# Swap by swap: a minibinder for a bacterial four helix bundle

The target is a bacterial four helix bundle protein.

Target sequence: MKSISKIIAETKFKNRPKNISREFQAYGVYLAESLQDTKHYSLYIKLAKGVDRKILEEALNFTKGYYEAKNKAKIFMWKLAQLKKEK

Starting minibinder: MEDFFDAIFRASDQDDDKTAIRGFKQLIKELEKELKESNDKEEKEFIENAISLLKALIKIWEEDLENQ

Computed backbone of the complex, before any changes:
């Protein structure tokens, strides 16, 4: 019998990839969950594969100043776009 | 501004990578038109950043498509 906390976790992350075998896949999942955007795991895994990790970390850290924001994923993407353009 | 990011997320949510790439390319075309018509430096800067991001996304999606 599954515990209540396990049932809640499985419901909250129902879209989570089951086979996370590569480091960039793990980071992509981490991004999605940190940004509360678990509908788009594939997007964040692709970003983790194709974008410099320091840039992703900087964009993620920028969103931490908006800890009450409902749209952290949009803030992340805005900052990511800014950082990519400056390069 | 929110409409643009919603469009990115919708395009990235496509099951077919070719369809997602087509969506990204269409967004670039629309942004290039808006860039030509814009008189606001901050708006132009945002649009240029958005185009740069979309080009990077296309490159990432195209590389995944080549590995399928």
């Amino acid at each position: 019998m599954k515990s209540i906390s396990k049932i809640i976790a499985e419901t909250k992350f129902k879209n989570r990839p089951k086979n996370i075998s590569r480091e960039f896949q793990a980071y992509g999942v981490y991004l999605a969950e940190s940004l509360q955007d678990t509908k788009h795991y594939s997007l964040y895994i692709k970003l983790a594969k194709g974008v410099d990790r320091k840039i992703l970390e900087e964009a993620l850290n920028f969103t931490k100043g908006y800890y009450e924001a409902k749209n952290k994923a949009k803030i992340f993407m805005w900052k990511l776009a800014q950082l990519k353009k400056e390069k | 501004m929110e409409d643009f990011f919603d469009a990115i997320f919708r395009a990235s949510d496509q099951d077919d990578d070719k369809t997602a790439i087509r969506g990204f390319k269409q967004l670039i075309k629309e942004l290039e038109k808006e860039l030509k018509e814009s008189n606001d430096k901050e708006e132009k800067e945002f649009i240029e950043n958005a185009i740069s991001l979309l080009k990077a996304l296309i490159k990432i999606w195209e590389e995944d498509l080549e590995n399928q």

All structures and shifts in binding described here are computed predictions, with no experiment to confirm them.

## 1. What does D6->Q + S52->D + I60->H do?

The binder's D6, in helix 1, forms a salt bridge with target K74. In helix 3, S52 meets target K85, and I60 lies against target K46 and G50.

The design comes out far behind the start in the prediction, with no reliable binding pose. Losing either the charge pair or the nonpolar contact could be responsible.

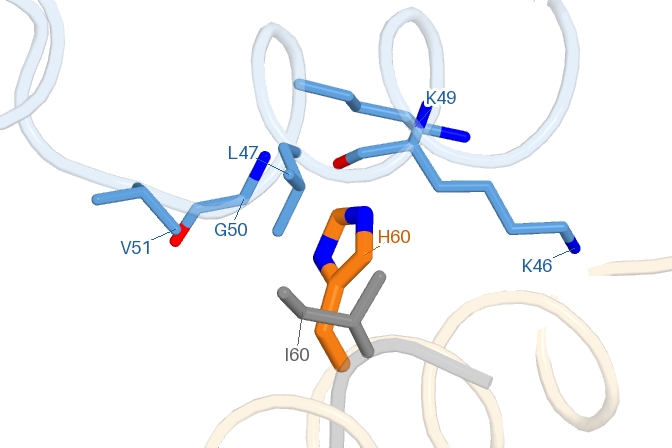
I60->H overlaid on the earlier pose near target K46 and G50, with the old side chain gray, the new one orange and target residues blue. These views use one predicted model apiece and draw its polar contacts as dashes; the text counts only contacts that most of the models share.

## 2. How does E2->A + F9->W fare?

Binder E2 makes no lasting contact, while F9, in helix 1, nestles among target H40, L43, A73 and M77.

This design falls behind. The tryptophan hydrogen-bonds to target D37 and H40 but leaves L43, and salt bridges to target K74 and K85 disappear. The larger ring probably disturbs the surrounding fit.

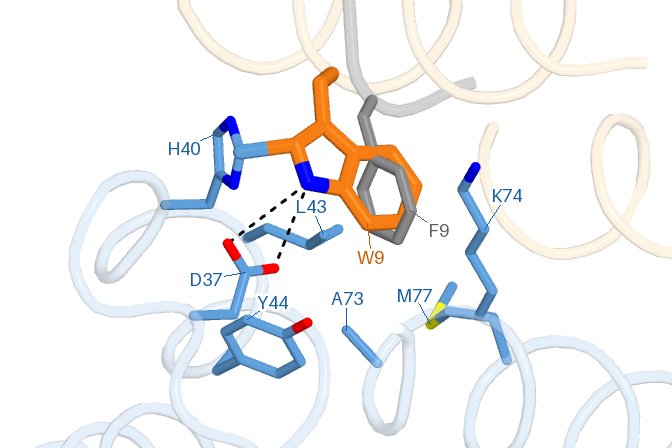
F9->W among target D37, H40, L43, A73 and M77.

## 3. What about D6->W + W61->E?

Binder D6 pairs with target K74, and W61, in helix 3, covers target L43 and K46.

The prediction puts this design far behind and cannot place it convincingly. Giving up a salt bridge and an aromatic contact together may cost too much.

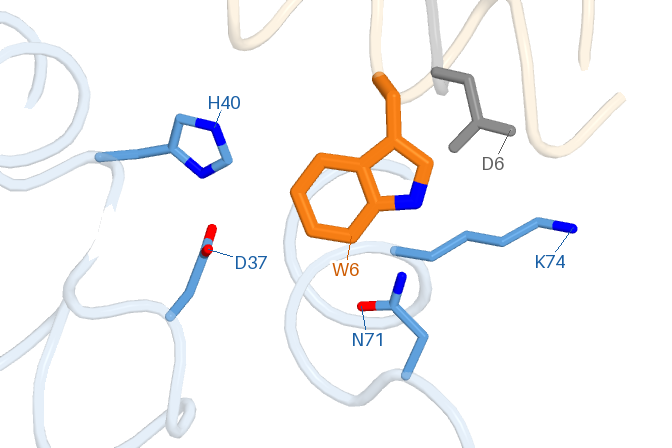
D6->W near target H40 and K74.

## 4. Where does N49->D + L53->F + D64->E land?

Along binder helix 3, N49 touches target A81, L53 sits against target M77, L80 and A81, and D64 pairs with target K46 and K49.

It lands far behind, without a dependable pose. Phenylalanine may crowd the leucine's nonpolar patch, though the swaps cannot be judged separately.

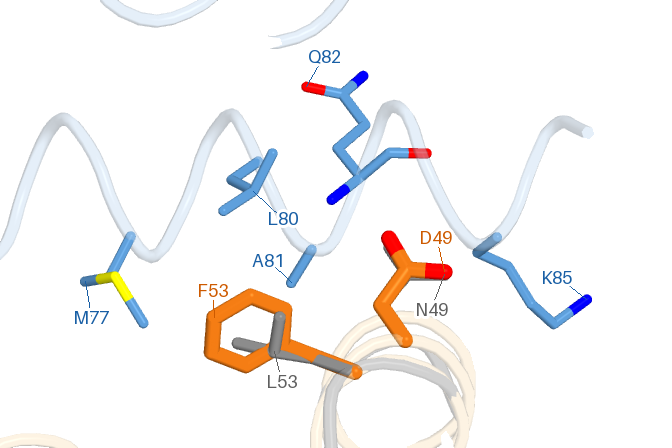
L53->F + N49->D overlaid on the earlier pose near target M77, L80 and A81.

## 5. What happens with E48->Q?

E48, in binder helix 3, forms a salt bridge with target K85.

The design comes out about level, so the start remains the current lead. Glutamine only grazes that lysine, while binder F9 reaches target K74 and binder D13 hydrogen-bonds to target H40. The bridge appears dispensable.

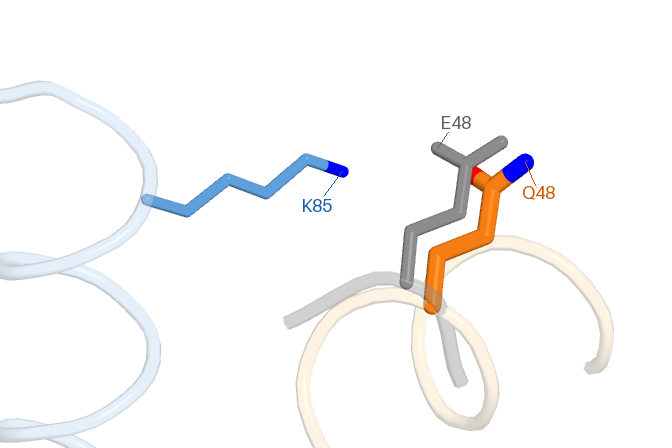
E48->Q beside target K85.

## 6. What does I8->L + D16->N + N49->P change?

Binder I8, in helix 1, brushes target M77. The binder's loop residue D16 has no stable partner, and its N49 meets target A81.

This design comes out ahead and becomes the current lead. L8 and N16 behave much as before, but P49 contacts target Q82 and K85 as well as A81. Proline's compact ring may suit this surface, although its contribution is not isolated.

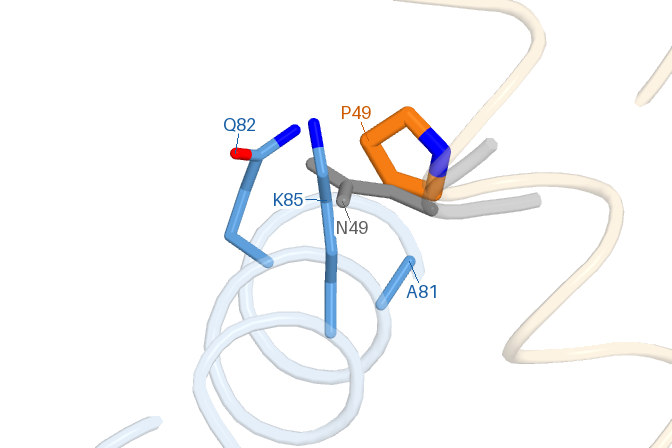
N49->P against target A81, Q82 and K85.

## 7. How does A56->Q + I60->H compare?

In binder helix 3, A56 just reaches target K84, and I60 rests on target K46, L47 and G50.

It trails the current lead badly, and no trustworthy pose emerges. Histidine may be a poor match for the isoleucine's site, but glutamine could also contribute.

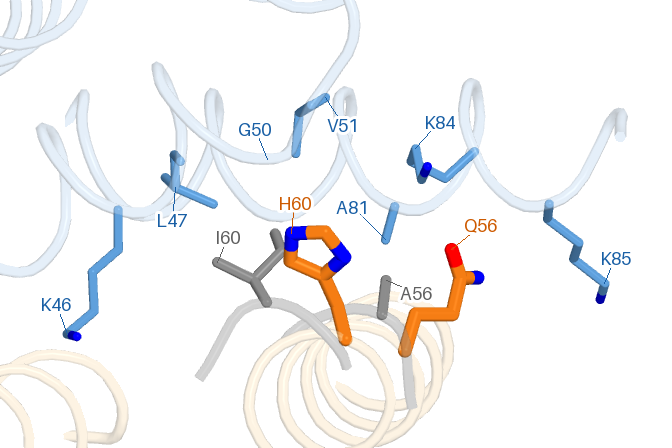
I60->H + A56->Q near target K46, L47, G50 and K84.

## 8. What comes of S52->V?

In the current lead, S52 makes only glancing contact with target K85.

Valine moves ahead in the prediction and is kept. It settles against target K84 and K85, probably using the hydrocarbon stems that lie beneath the lysines' charged tips.

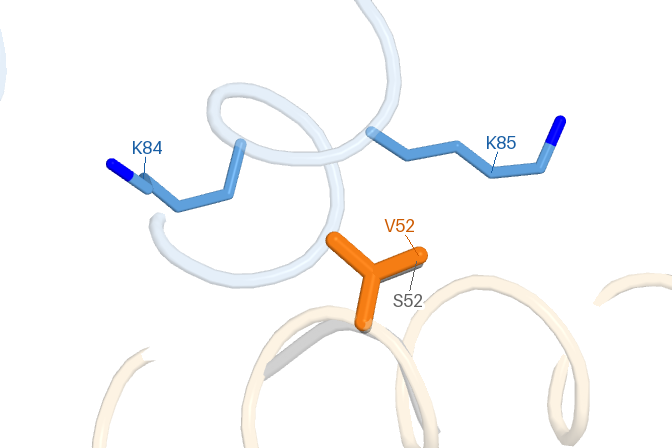
S52->V beside target K84 and K85.

## 9. What about A56->V + W61->Y?

Binder A56 skims target K84, while binder W61 leans on target L43 and K46.

The pair comes out ahead, and both swaps carry forward. V56 makes fuller contact with target K84, and Y61 keeps target K46 but releases L43. Another valine against a lysine stem could explain the gain, though tyrosine may share the credit.

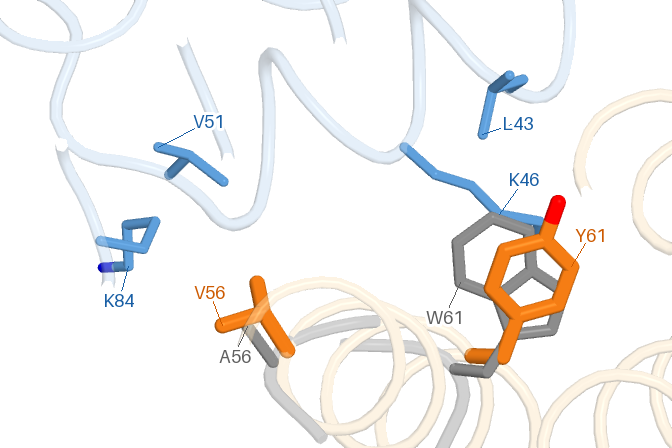
W61->Y + A56->V with target L43, K46 and K84.

## 10. What does F46->Y do?

The binder's F46, in helix 3, lies against target W78.

Tyrosine leaves the design behind the current lead. Its ring still meets the same tryptophan, so the contacts do not explain the hydroxyl's cost.

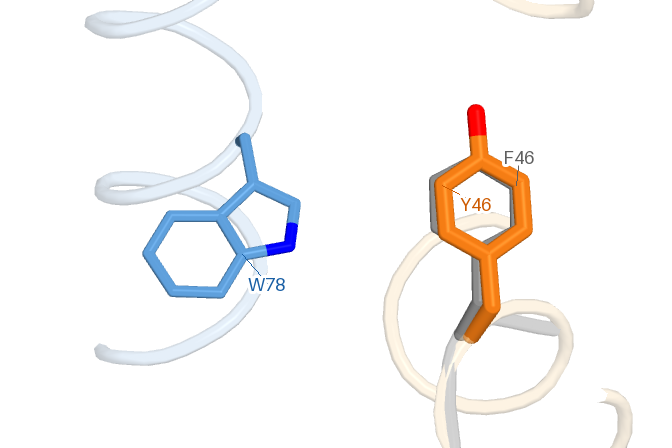
F46->Y beside target W78.

## 11. How does F5->R + E48->L + L57->V fare?

Binder F5, in helix 1, contacts target K74, M77 and W78. In helix 3, E48 pairs with target K85, and L57 brushes target L43 and L47.

The prediction is roughly a tie, and the current lead stays. R5 retains phenylalanine's partners and hydrogen-bonds to the backbone of target K74, perhaps offsetting repulsion from that lysine. L48 rests on target K85, and V57 grazes target L47.

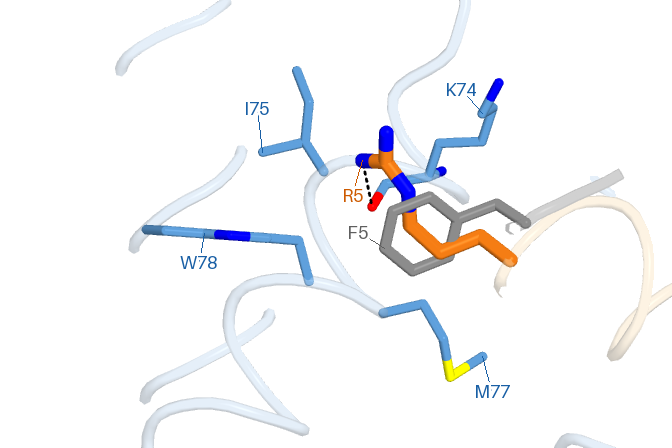
F5->R near target K74, M77 and W78.

## 12. Where does D3->E + F5->D + E48->W land?

The binder's loop residue D3 and its E48 form salt bridges with target K74 and K85, respectively. Its F5 spans target K74, M77 and W78.

This design drops far behind. E3 keeps its bridge, and W48 touches target K85, which binder V52 loses. D5 no longer reaches target M77 or W78, suggesting that aspartate is too short and polar to cover them as phenylalanine or arginine can.

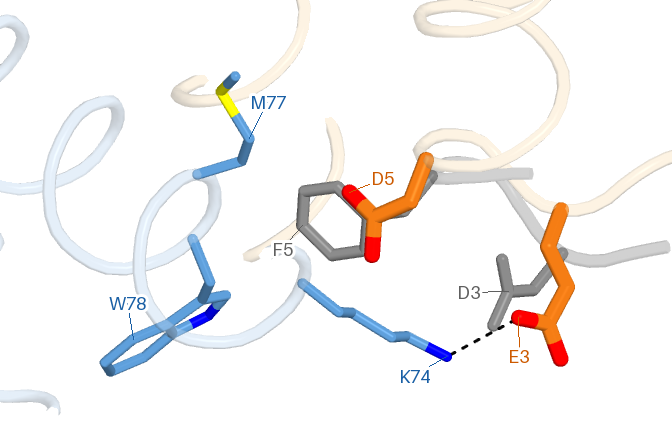
F5->D + D3->E near target K74, M77 and W78.

## 13. What happens with F46->Y + P49->G?

Binder F46 meets target W78, and binder P49 sits against target A81, Q82 and K85.

The result is far behind in the prediction. Y46 keeps its partner, but G49 scarcely reaches target A81 and K85. Since tyrosine alone costs less, removing the proline ring probably adds to the loss.

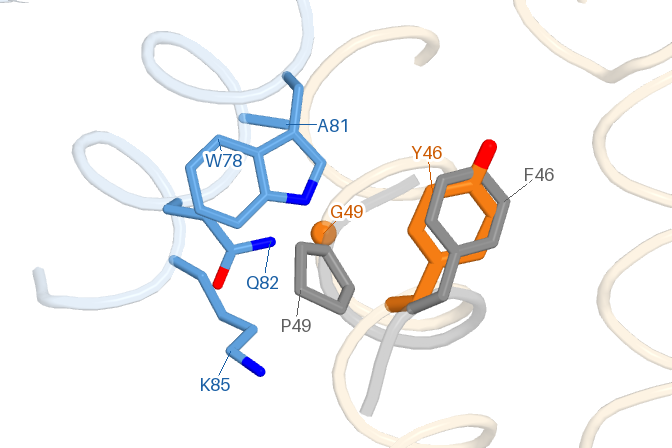
P49->G + F46->Y with target W78, A81, Q82 and K85.

## 14. What does M1->S + D17->L change?

M1, at the binder's tip, has no steady partner. D17, in helix 2, forms a salt bridge with target K46.

The design pulls ahead and becomes the current lead. S1 remains free, and L17 only brushes the lysine. The contacts offer no clear reason for the gain, but this bridge seems unnecessary.

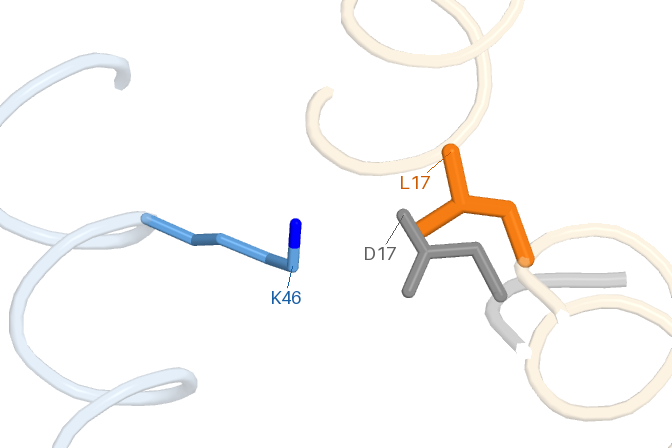
D17->L beside target K46.

## 15. How does S12->A + K59->E compare?

Binder S12, in helix 1, touches target L43, while K59, in binder helix 3, makes no persistent contact.

It finishes about even and is not kept. A12 preserves the contact and E59 gains none, suggesting that the serine's hydroxyl matters little.

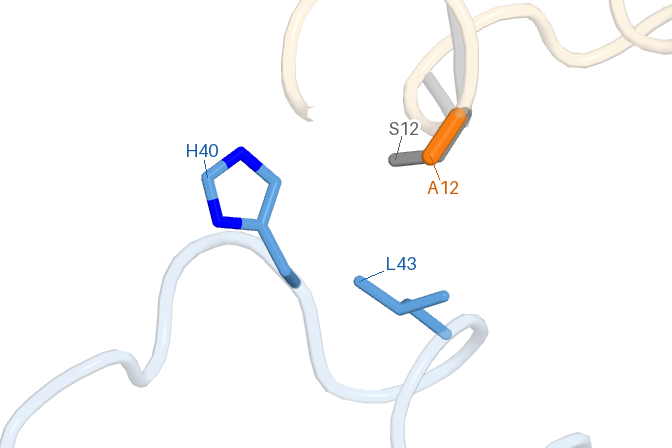
S12->A near target H40 and L43.

## 16. What comes of D6->A + K44->R + E45->N?

Binder D6 pairs with target K74. In helix 3, K44 has no regular partner, and E45 skims target W78.

This design comes out behind. A6 and R44 make no lasting contact, and N45 just reaches target Q82. The missing salt bridge is the likeliest cause, though D6 is never swapped alone.

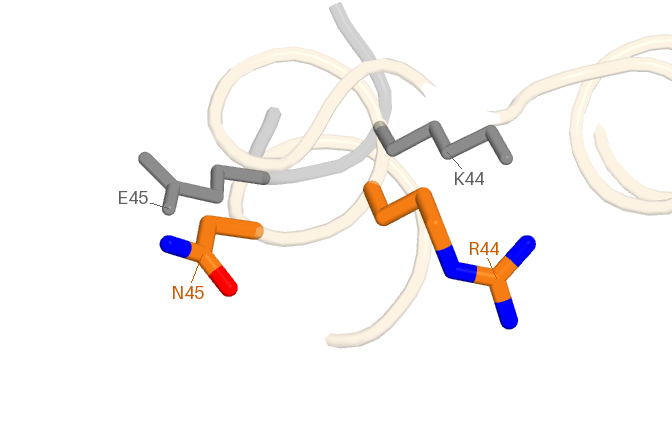
E45->N + K44->R, with no target residue near enough to show.

## 17. What about D3->Q + I60->Y?

Binder D3 pairs with target K74, and binder I60 fits against target K46, L47 and G50.

The prediction leaves it far behind, with no credible pose. Tyrosine, like histidine, may have the wrong shape for this site, though the lost charge could also matter.

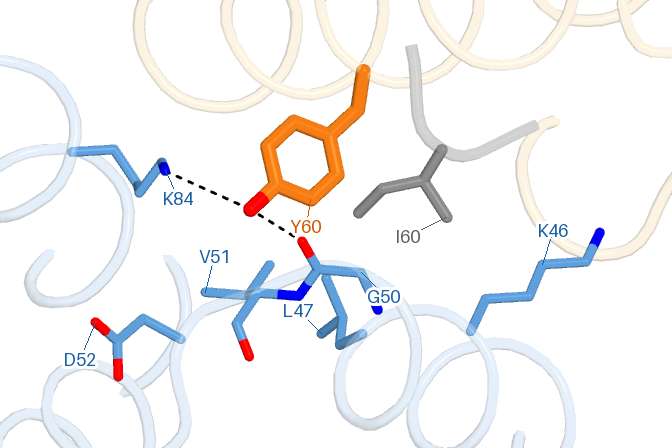
I60->Y near target K46, L47, G50 and V51.

## What does this target want from a binder?

Design 14 is the best overall, far ahead of the start and with a confidently predicted interface. It carries M1->S + I8->L + D16->N + D17->L + N49->P + S52->V + A56->V + W61->Y.

Final sequence: SEDFFDALFRASDQDNLKTAIRGFKQLIKELEKELKESNDKEEKEFIEPAIVLLKVLIKIYEEDLENQ

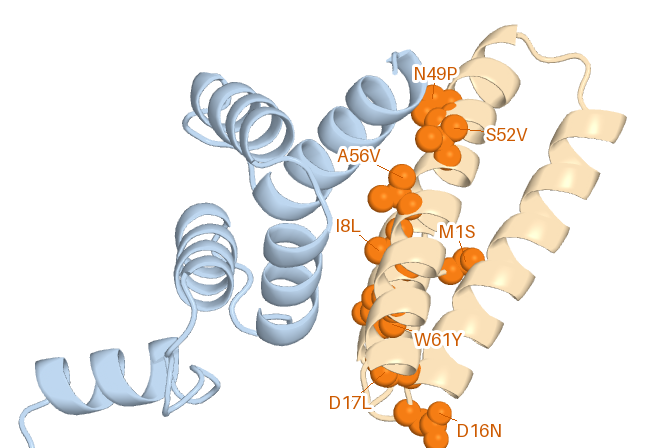
The final complex, with the target pale blue, the binder pale orange and side chains that differ from the start as orange spheres.

The predictions favor a nonpolar center, with binder F5, F9 and L53 gathered around target M77, and binder F46 against target W78. Binder position 5 seems to need reach more than a ring. Along helix 3, they favor compact nonpolar side chains: P49, V52 and V56 across target A81, K84 and K85, and I60 over target G50, with the binder's aromatic Y61 against target K46.

The favored design keeps acidic D3 and D6 facing target K74, and D64 facing target K46 and K49, although none is tested alone. Salt bridges from binder positions 17 and 48 look optional.

On the binder, the predictions argue directly against tyrosine at 46. With less certainty, because these swaps come in combinations, they also discourage aspartate at 5, losing the acid at 6, tryptophan at 9, glycine at 49, aromatic rings at 53 or 60, and acids at 49, 52 or 61.